Client: The target is a STAS domain-containing protein: MPSIATMAETLCALPLDGEIVLDVSALAAPDLSVVQLIHSLRSEATAQGGDVRLSAPAGEALTALLHRGGFTDAMTPDDNAFWFHGVPLQ

The starting nanobody is: EVQLVESGGGVVQPGRSLRLSCAASGFTFSSYQMHWVRQAPGKGLEWIGNIYTGGGTIYNPSLKSLVTISRDDSTNTLYLQMNSLRAEDTAIYYCAKNLDGFINFGWSLSGLYWGKGTLVTVSS

The two are predicted to dock like this:
């Protein structure tokens, strides 16, 4: 798993006015800094007219992390579409 | 046209070292995350590692002590250094590039454009 610094550097070099597909499916043990970085990317891309999508819905480990971080409390339809591709949470 | 051409494969004796090269053309090499992947005969794909645009690398934990990935953006060339080769390292070795708009954080093989591969045979 790359360092948070490597991830941030990679994402800072991207043009954010187009579409980005983010593949995090191989992250075995993401931490909250990864979630915060993805949130920041989404916010900045939206501000520039772009869009960020996950290649697949969040896996079990990432879903559990989102719950522990409070990100699923009062989740918007846009956030649900991003993290879970519109599949209702149970 | 995007092209990735691996070279440096062949027959090597166990215990030797080998450096593979990947010549890239048709895209801005310095702007892309690059990967090495291998496939041993009759086995699935095994990700070796990748190198990010800033030069940071991540490796498959089982191979980390045996391989080094580097890039030379001035010559559009990706390298794989392999040391202390064993018969189990016999495989086709592929260079790969992320597709436009795809970003991989981890060991995923999704969203890649693949080179043609070069065969490495480790045999006494």
């Amino acid at each position: 798993m790359p360092s948070i610094a490597t991830m941030a550097e990679t994402l800072c070099a991207l043009p954010l006015d187009g579409e980005i597909v983010l593949d995090v499916s191989a992250l075995a043990a993401p931490d909250l800094s990864v979630v915060q970085l993805i949130h920041s990317l989404r916010s900045e891309a939206t501000a520039q007219g772009g869009d960020v999508r996950l290649s697949a819905p969040a896996g079990e480990a990432l879903t559990a992390l989102l719950h522990r971080g409070g990100f699923t409390d009062a989740m918007t339809p846009d956030d649900n579409a991003f993290w879970f591709h519109g599949v209702p949470l149970q | 046209e995007v092209q990735l051409v691996e070279s440096g494969g062949g027959v090597v004796q166990p215990g030797r070292s080998l450096r593979l090269s990947c010549a890239a053309s048709g895209f801005t090499f310095s702007s892309y995350q690059m990967h090495w992947v291998r496939q041993a005969p009759g086995k699935g794909l095994e990700w070796i590692g990748n190198i990010y645009t800033g030069g940071g690398t991540i490796y498959n934990p089982s191979l980390k002590s045996l391989v080094t990935i580097s890039r030379d953006d001035s010559t559009n060339t990706l390298y794989l250094q392999m040391n202390s080769l064993r018969a189990e390292d016999t495989a086709i070795y592929y260079c790969a590039k992320n597709l436009d708009g795809f970003i991989n954080f981890g060991w995923s093989l999704s969203g890649l454009y693949w080179g043609k591969g070069t065969l490495v045979t480790v045999s006494s």

Consultant: Every structure and effect here is a computer prediction, with no lab measurement behind it.

Client: The first trial is I103->L, numbering each chain sequentially. This CDR3 isoleucine rests against target L14 and L22, and its backbone hydrogen-bonds to those of target V21 and D23. What happens?

Consultant: The variant underperforms in silico, so the start remains the working design. No reliable pose emerges. Isoleucine's branching near the backbone may favor the extended shape that pairs with the target's strand, and leucine branches further out.

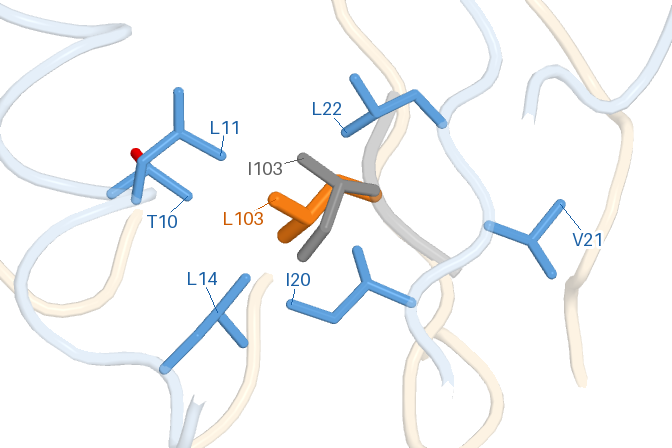
I103->L near target L14 and L22, with the old side chain gray, the new one orange and target residues blue. Each close-up shows one of several predicted models, with close polar atoms joined by dashes; the text follows the consensus of the predictions, so the two can differ.

Client: What about G54->S in CDR2, where glycine grazes target E9?

Consultant: The modelled interaction gets weaker, and the binder's placement is uncertain. So faint a contact doesn't explain the loss.

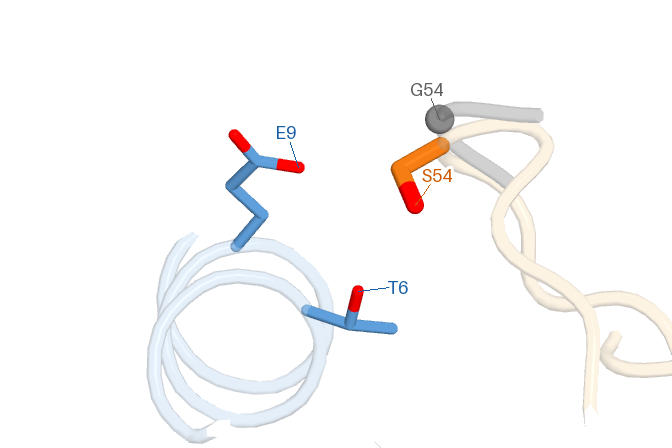
G54->S beside target T6 and E9.

Client: And G101->T with W107->F? Binder G101 shares a backbone hydrogen bond with target V21, while binder W107 leans on target A26.

Consultant: The pair is predicted to be damaging, with no dependable contacts to read. Threonine might constrain the loop, or the smaller ring might cover less surface.

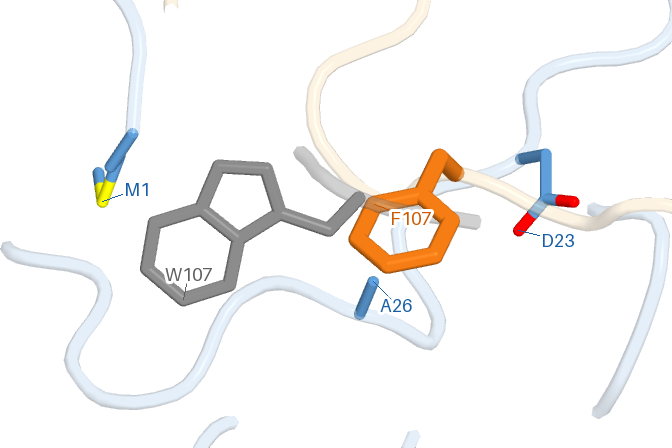
W107->F near target M1, D23 and A26, overlaid on the earlier design's pose.

Client: How does G106->P fare? That glycine only brushes target A26.

Consultant: It is predicted to destabilize the complex. The pose is unresolved, but proline may forbid a bend that CDR3 needs.

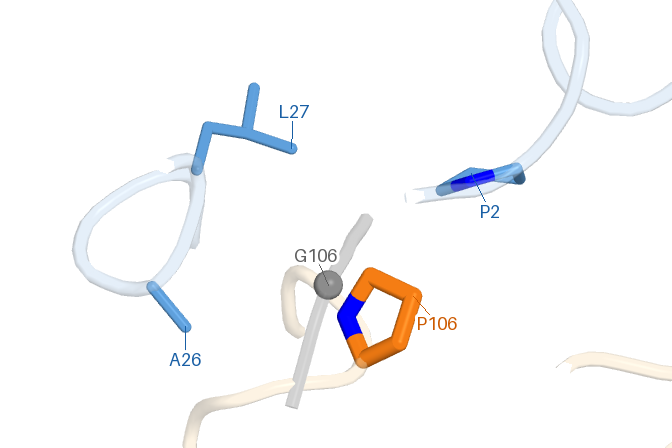
G106->P near target P2, A26 and L27, overlaid on the earlier design's pose.

Client: Binder F102 lies against target V21. What does F102->V do?

Consultant: Valine underperforms in silico and leaves no trustworthy pose. It is probably too short to cover that strand residue as the ring does.

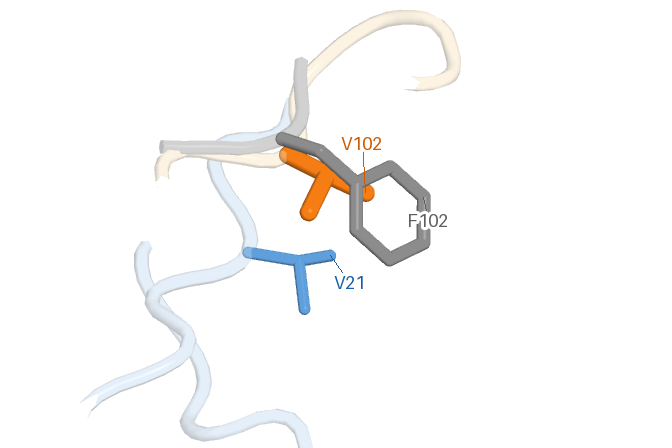
F102->V beside target V21.

Client: Suppose F102->I comes with I103->Y, changing the side chains that meet target V21, L14 and L22?

Consultant: Together they are predicted to be deleterious, and their contacts are uncertain. Losing the ring at 102 could cost packing, or tyrosine could crowd the target's leucines; this trial can't separate the two.

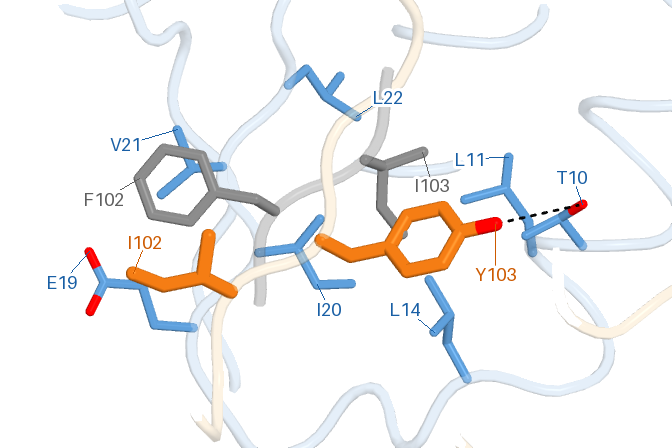
F102->I and I103->Y near target L14, V21 and L22.

Client: Binder N104 sits against target D23. What about N104->K?

Consultant: The modelled interaction gets weaker. Lysine beside aspartate suggests a salt bridge, but no reliable structure supports one. The compact, neutral asparagine may simply fit better.

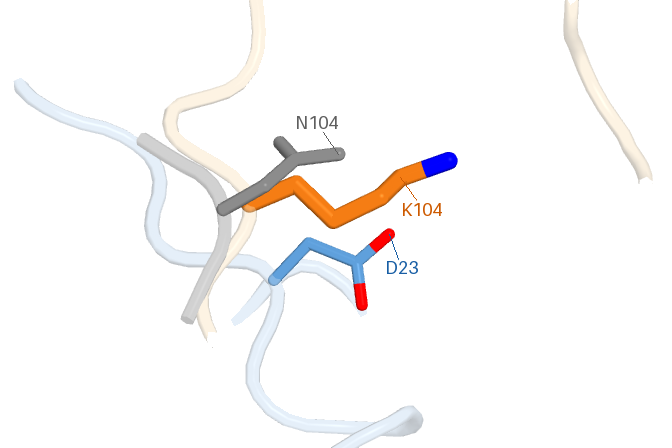
N104->K beside target D23.

Client: And G101->W, at the glycine whose backbone pairs with target V21?

Consultant: That mutation is predicted to be damaging, with no clear binding arrangement. The earlier threonine variant also loses ground, so this spot may need glycine's small size or flexibility.

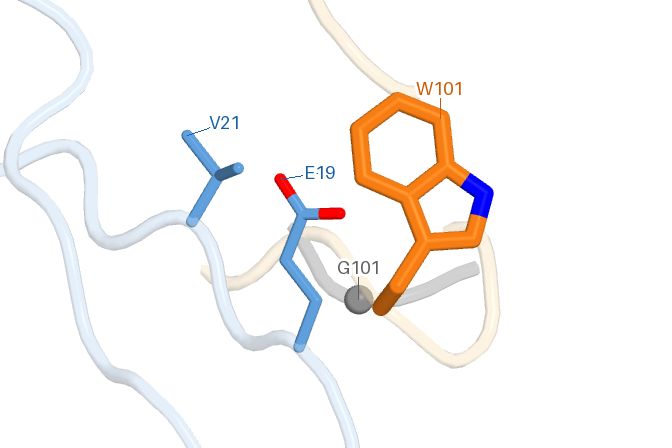
G101->W near target E19 and V21.

Client: What of Y52->V with G106->V? The CDR2 tyrosine covers target P2, T6 and T10, and the glycine skims target A26.

Consultant: This combination underperforms in silico and can't be placed with confidence. Valine may fall short of the target's helix at 52, stiffen the loop at 106, or both.

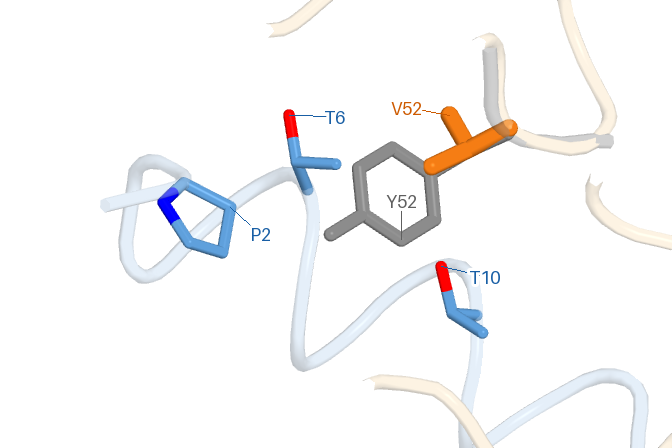
Y52->V near target P2, T6 and T10, overlaid on the earlier design's pose.

Client: Binder F105 nestles among target P2, M7, T10, L11 and L22, with a backbone hydrogen bond to target D23. How does F105->A do?

Consultant: It is predicted to destabilize the complex. No convincing pose remains, probably because a methyl group can't fill the largely hydrophobic space between the target's helix and strand.

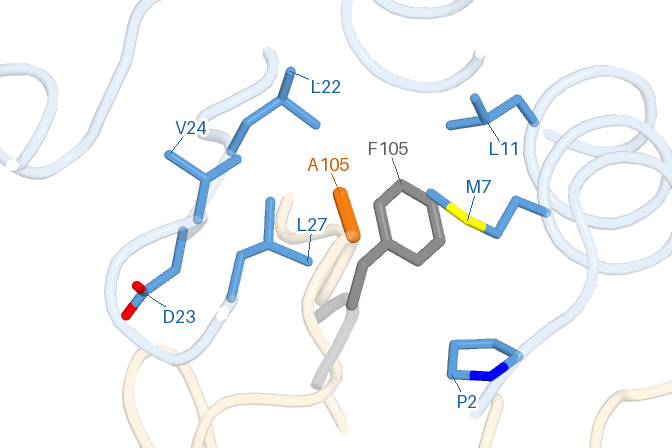
F105->A near target P2, M7, L11 and L22.

Client: And F102->V with F105->L, replacing both the ring on target V21 and the ring between that helix and strand?

Consultant: The modelled interaction gets weaker, with the geometry unsettled. F102->V is already unfavorable alone, so this says little about leucine at 105.

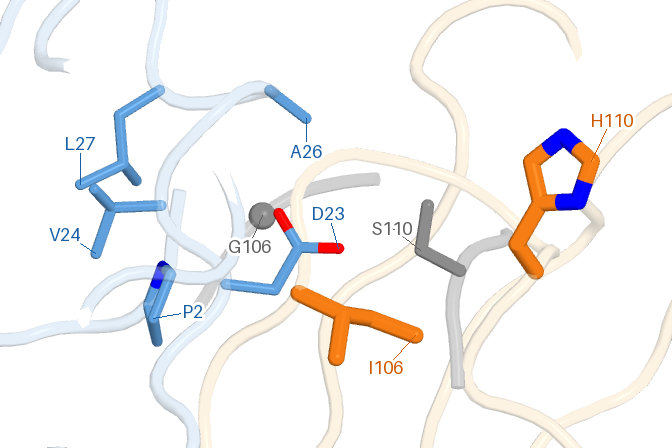
G106->I and S110->H near target D23 and A26, overlaid on the earlier design's pose.

Client: That pair actually follows another trial, G106->I with S110->H. The glycine lightly touches target A26, and the serine hydrogen-bonds to target D23. How does that one fare?

Consultant: It is predicted to be deleterious, again without a dependable pose. Isoleucine may restrict the loop, or histidine may fit poorly beside the aspartate. Neither this pair nor F102->V with F105->L is carried forward, so the start is still the working design.

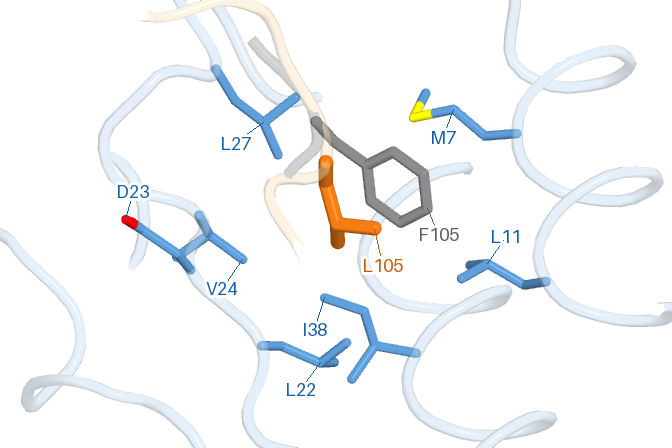
F105->L near target M7, L11, L22 and V24.

Client: In CDR2, I58 rests on target P2. What does I58->D do?

Consultant: It outperforms the start in silico by a wide margin and becomes the working design. The aspartate lies against target M1 and hydrogen-bonds to its backbone. A small polar group probably suits this end of the target chain better than a hydrocarbon, which can't form that bond.

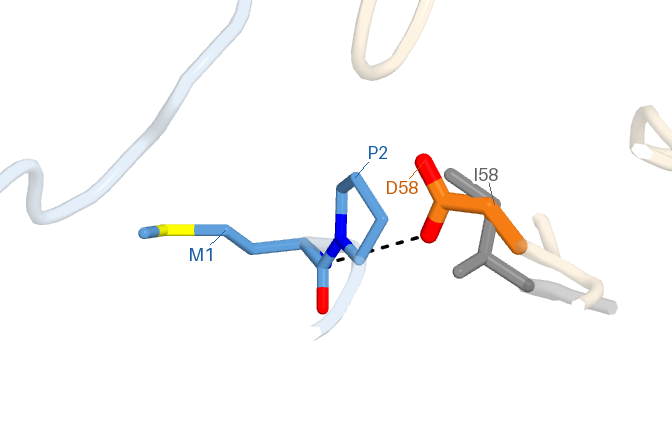
I58->D beside target M1 and P2.

Client: On that background, what about F105->L with W107->S? Here binder F105 touches target P2, M7, T10, L11, L22, V24 and L27, while binder W107 only grazes target A26.

Consultant: The pair is predicted to be severely damaging and is dropped. No reliable pose survives. Leucine may underfill the space that phenylalanine occupies, though losing tryptophan could also matter.

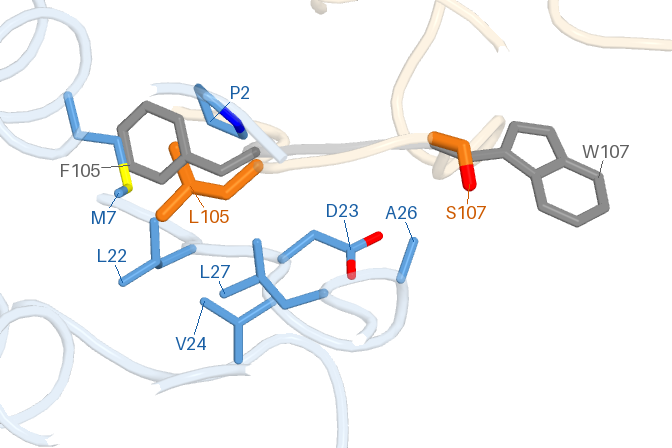
F105->L and W107->S near target M7, L22, V24 and A26.

Client: And I103->V with S110->I? The isoleucine still meets target L14 and L22, while the serine now makes only faint contact with target D23.

Consultant: The modelled interaction gets stronger, and both mutations join D58 in the working design. Binder V103 keeps the backbone bonds to target V21 and D23 and touches target L11 as well as L14 and L22. Binder I110 settles against target D23. Valine preserves the branching near the backbone that leucine and tyrosine lack, and isoleucine may add packing, but neither mutation can be credited alone.

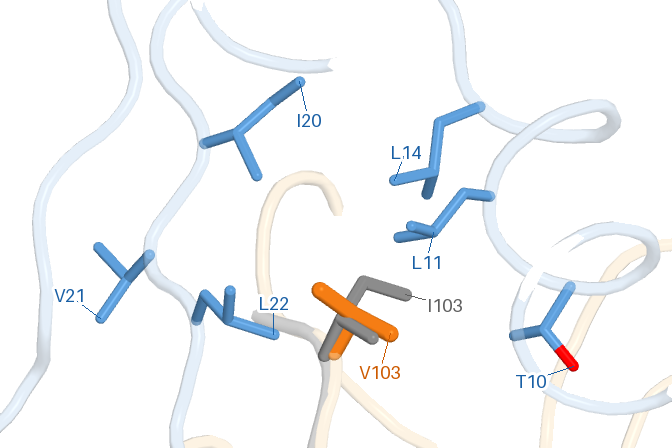
I103->V near target L11, L14 and L22.

Client: Binder F102 still covers target V21. How about F102->L?

Consultant: It is predicted to destabilize the complex greatly, so phenylalanine stays. Leucine hardly reaches target V21, and packing is lost elsewhere: binder V103 with target L11, binder F105 with target V24, and binder I110 with target D23. The ring may therefore help position the whole loop.

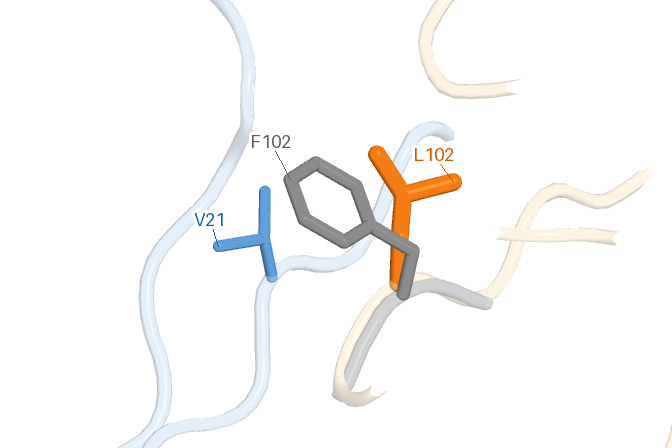
F102->L beside target V21.

Client: Which design ranks best overall?

Consultant: The one carrying I58->D, I103->V and S110->I. It far outperforms the start in silico, although its predicted interface is only moderately confident. Its sequence is: EVQLVESGGGVVQPGRSLRLSCAASGFTFSSYQMHWVRQAPGKGLEWIGNIYTGGGTDYNPSLKSLVTISRDDSTNTLYLQMNSLRAEDTAIYYCAKNLDGFVNFGWSLIGLYWGKGTLVTVSS

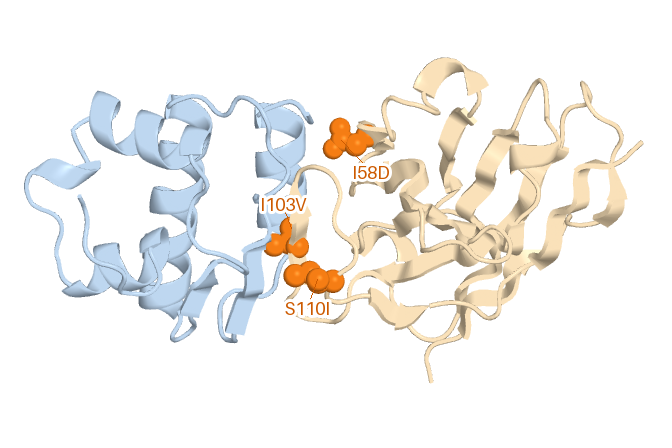
The final complex, with the target pale blue, the binder pale orange and the side chains differing from the start as orange spheres.

Client: So what does this target want from a binder?

Consultant: The predictions favor a CDR3 that runs along the target's strand, with binder positions 101, 103 and 105 forming backbone hydrogen bonds to target V21 and D23. They favor glycine at 101, phenylalanine at 102 over target V21, and valine or isoleucine at 103 against the target's leucines. Phenylalanine at 105 fills the space between helix and strand.

Around target D23, the best design places binder N104, a hydrogen-bonding S108 and I110, with binder W107 over target A26. In CDR2, it keeps Y52 against target P2 and T6, and aspartate at 58, bonded to the backbone of target M1, gives the clearest predicted gain.

The predictions argue against shrinking the phenylalanines at 102 and 105, leucine at 103, lysine at 104, and the tested replacements for binder glycines 54, 101 and 106. The case for binder Y52, W107 and I110 is less firm, because those positions change only alongside other mutations.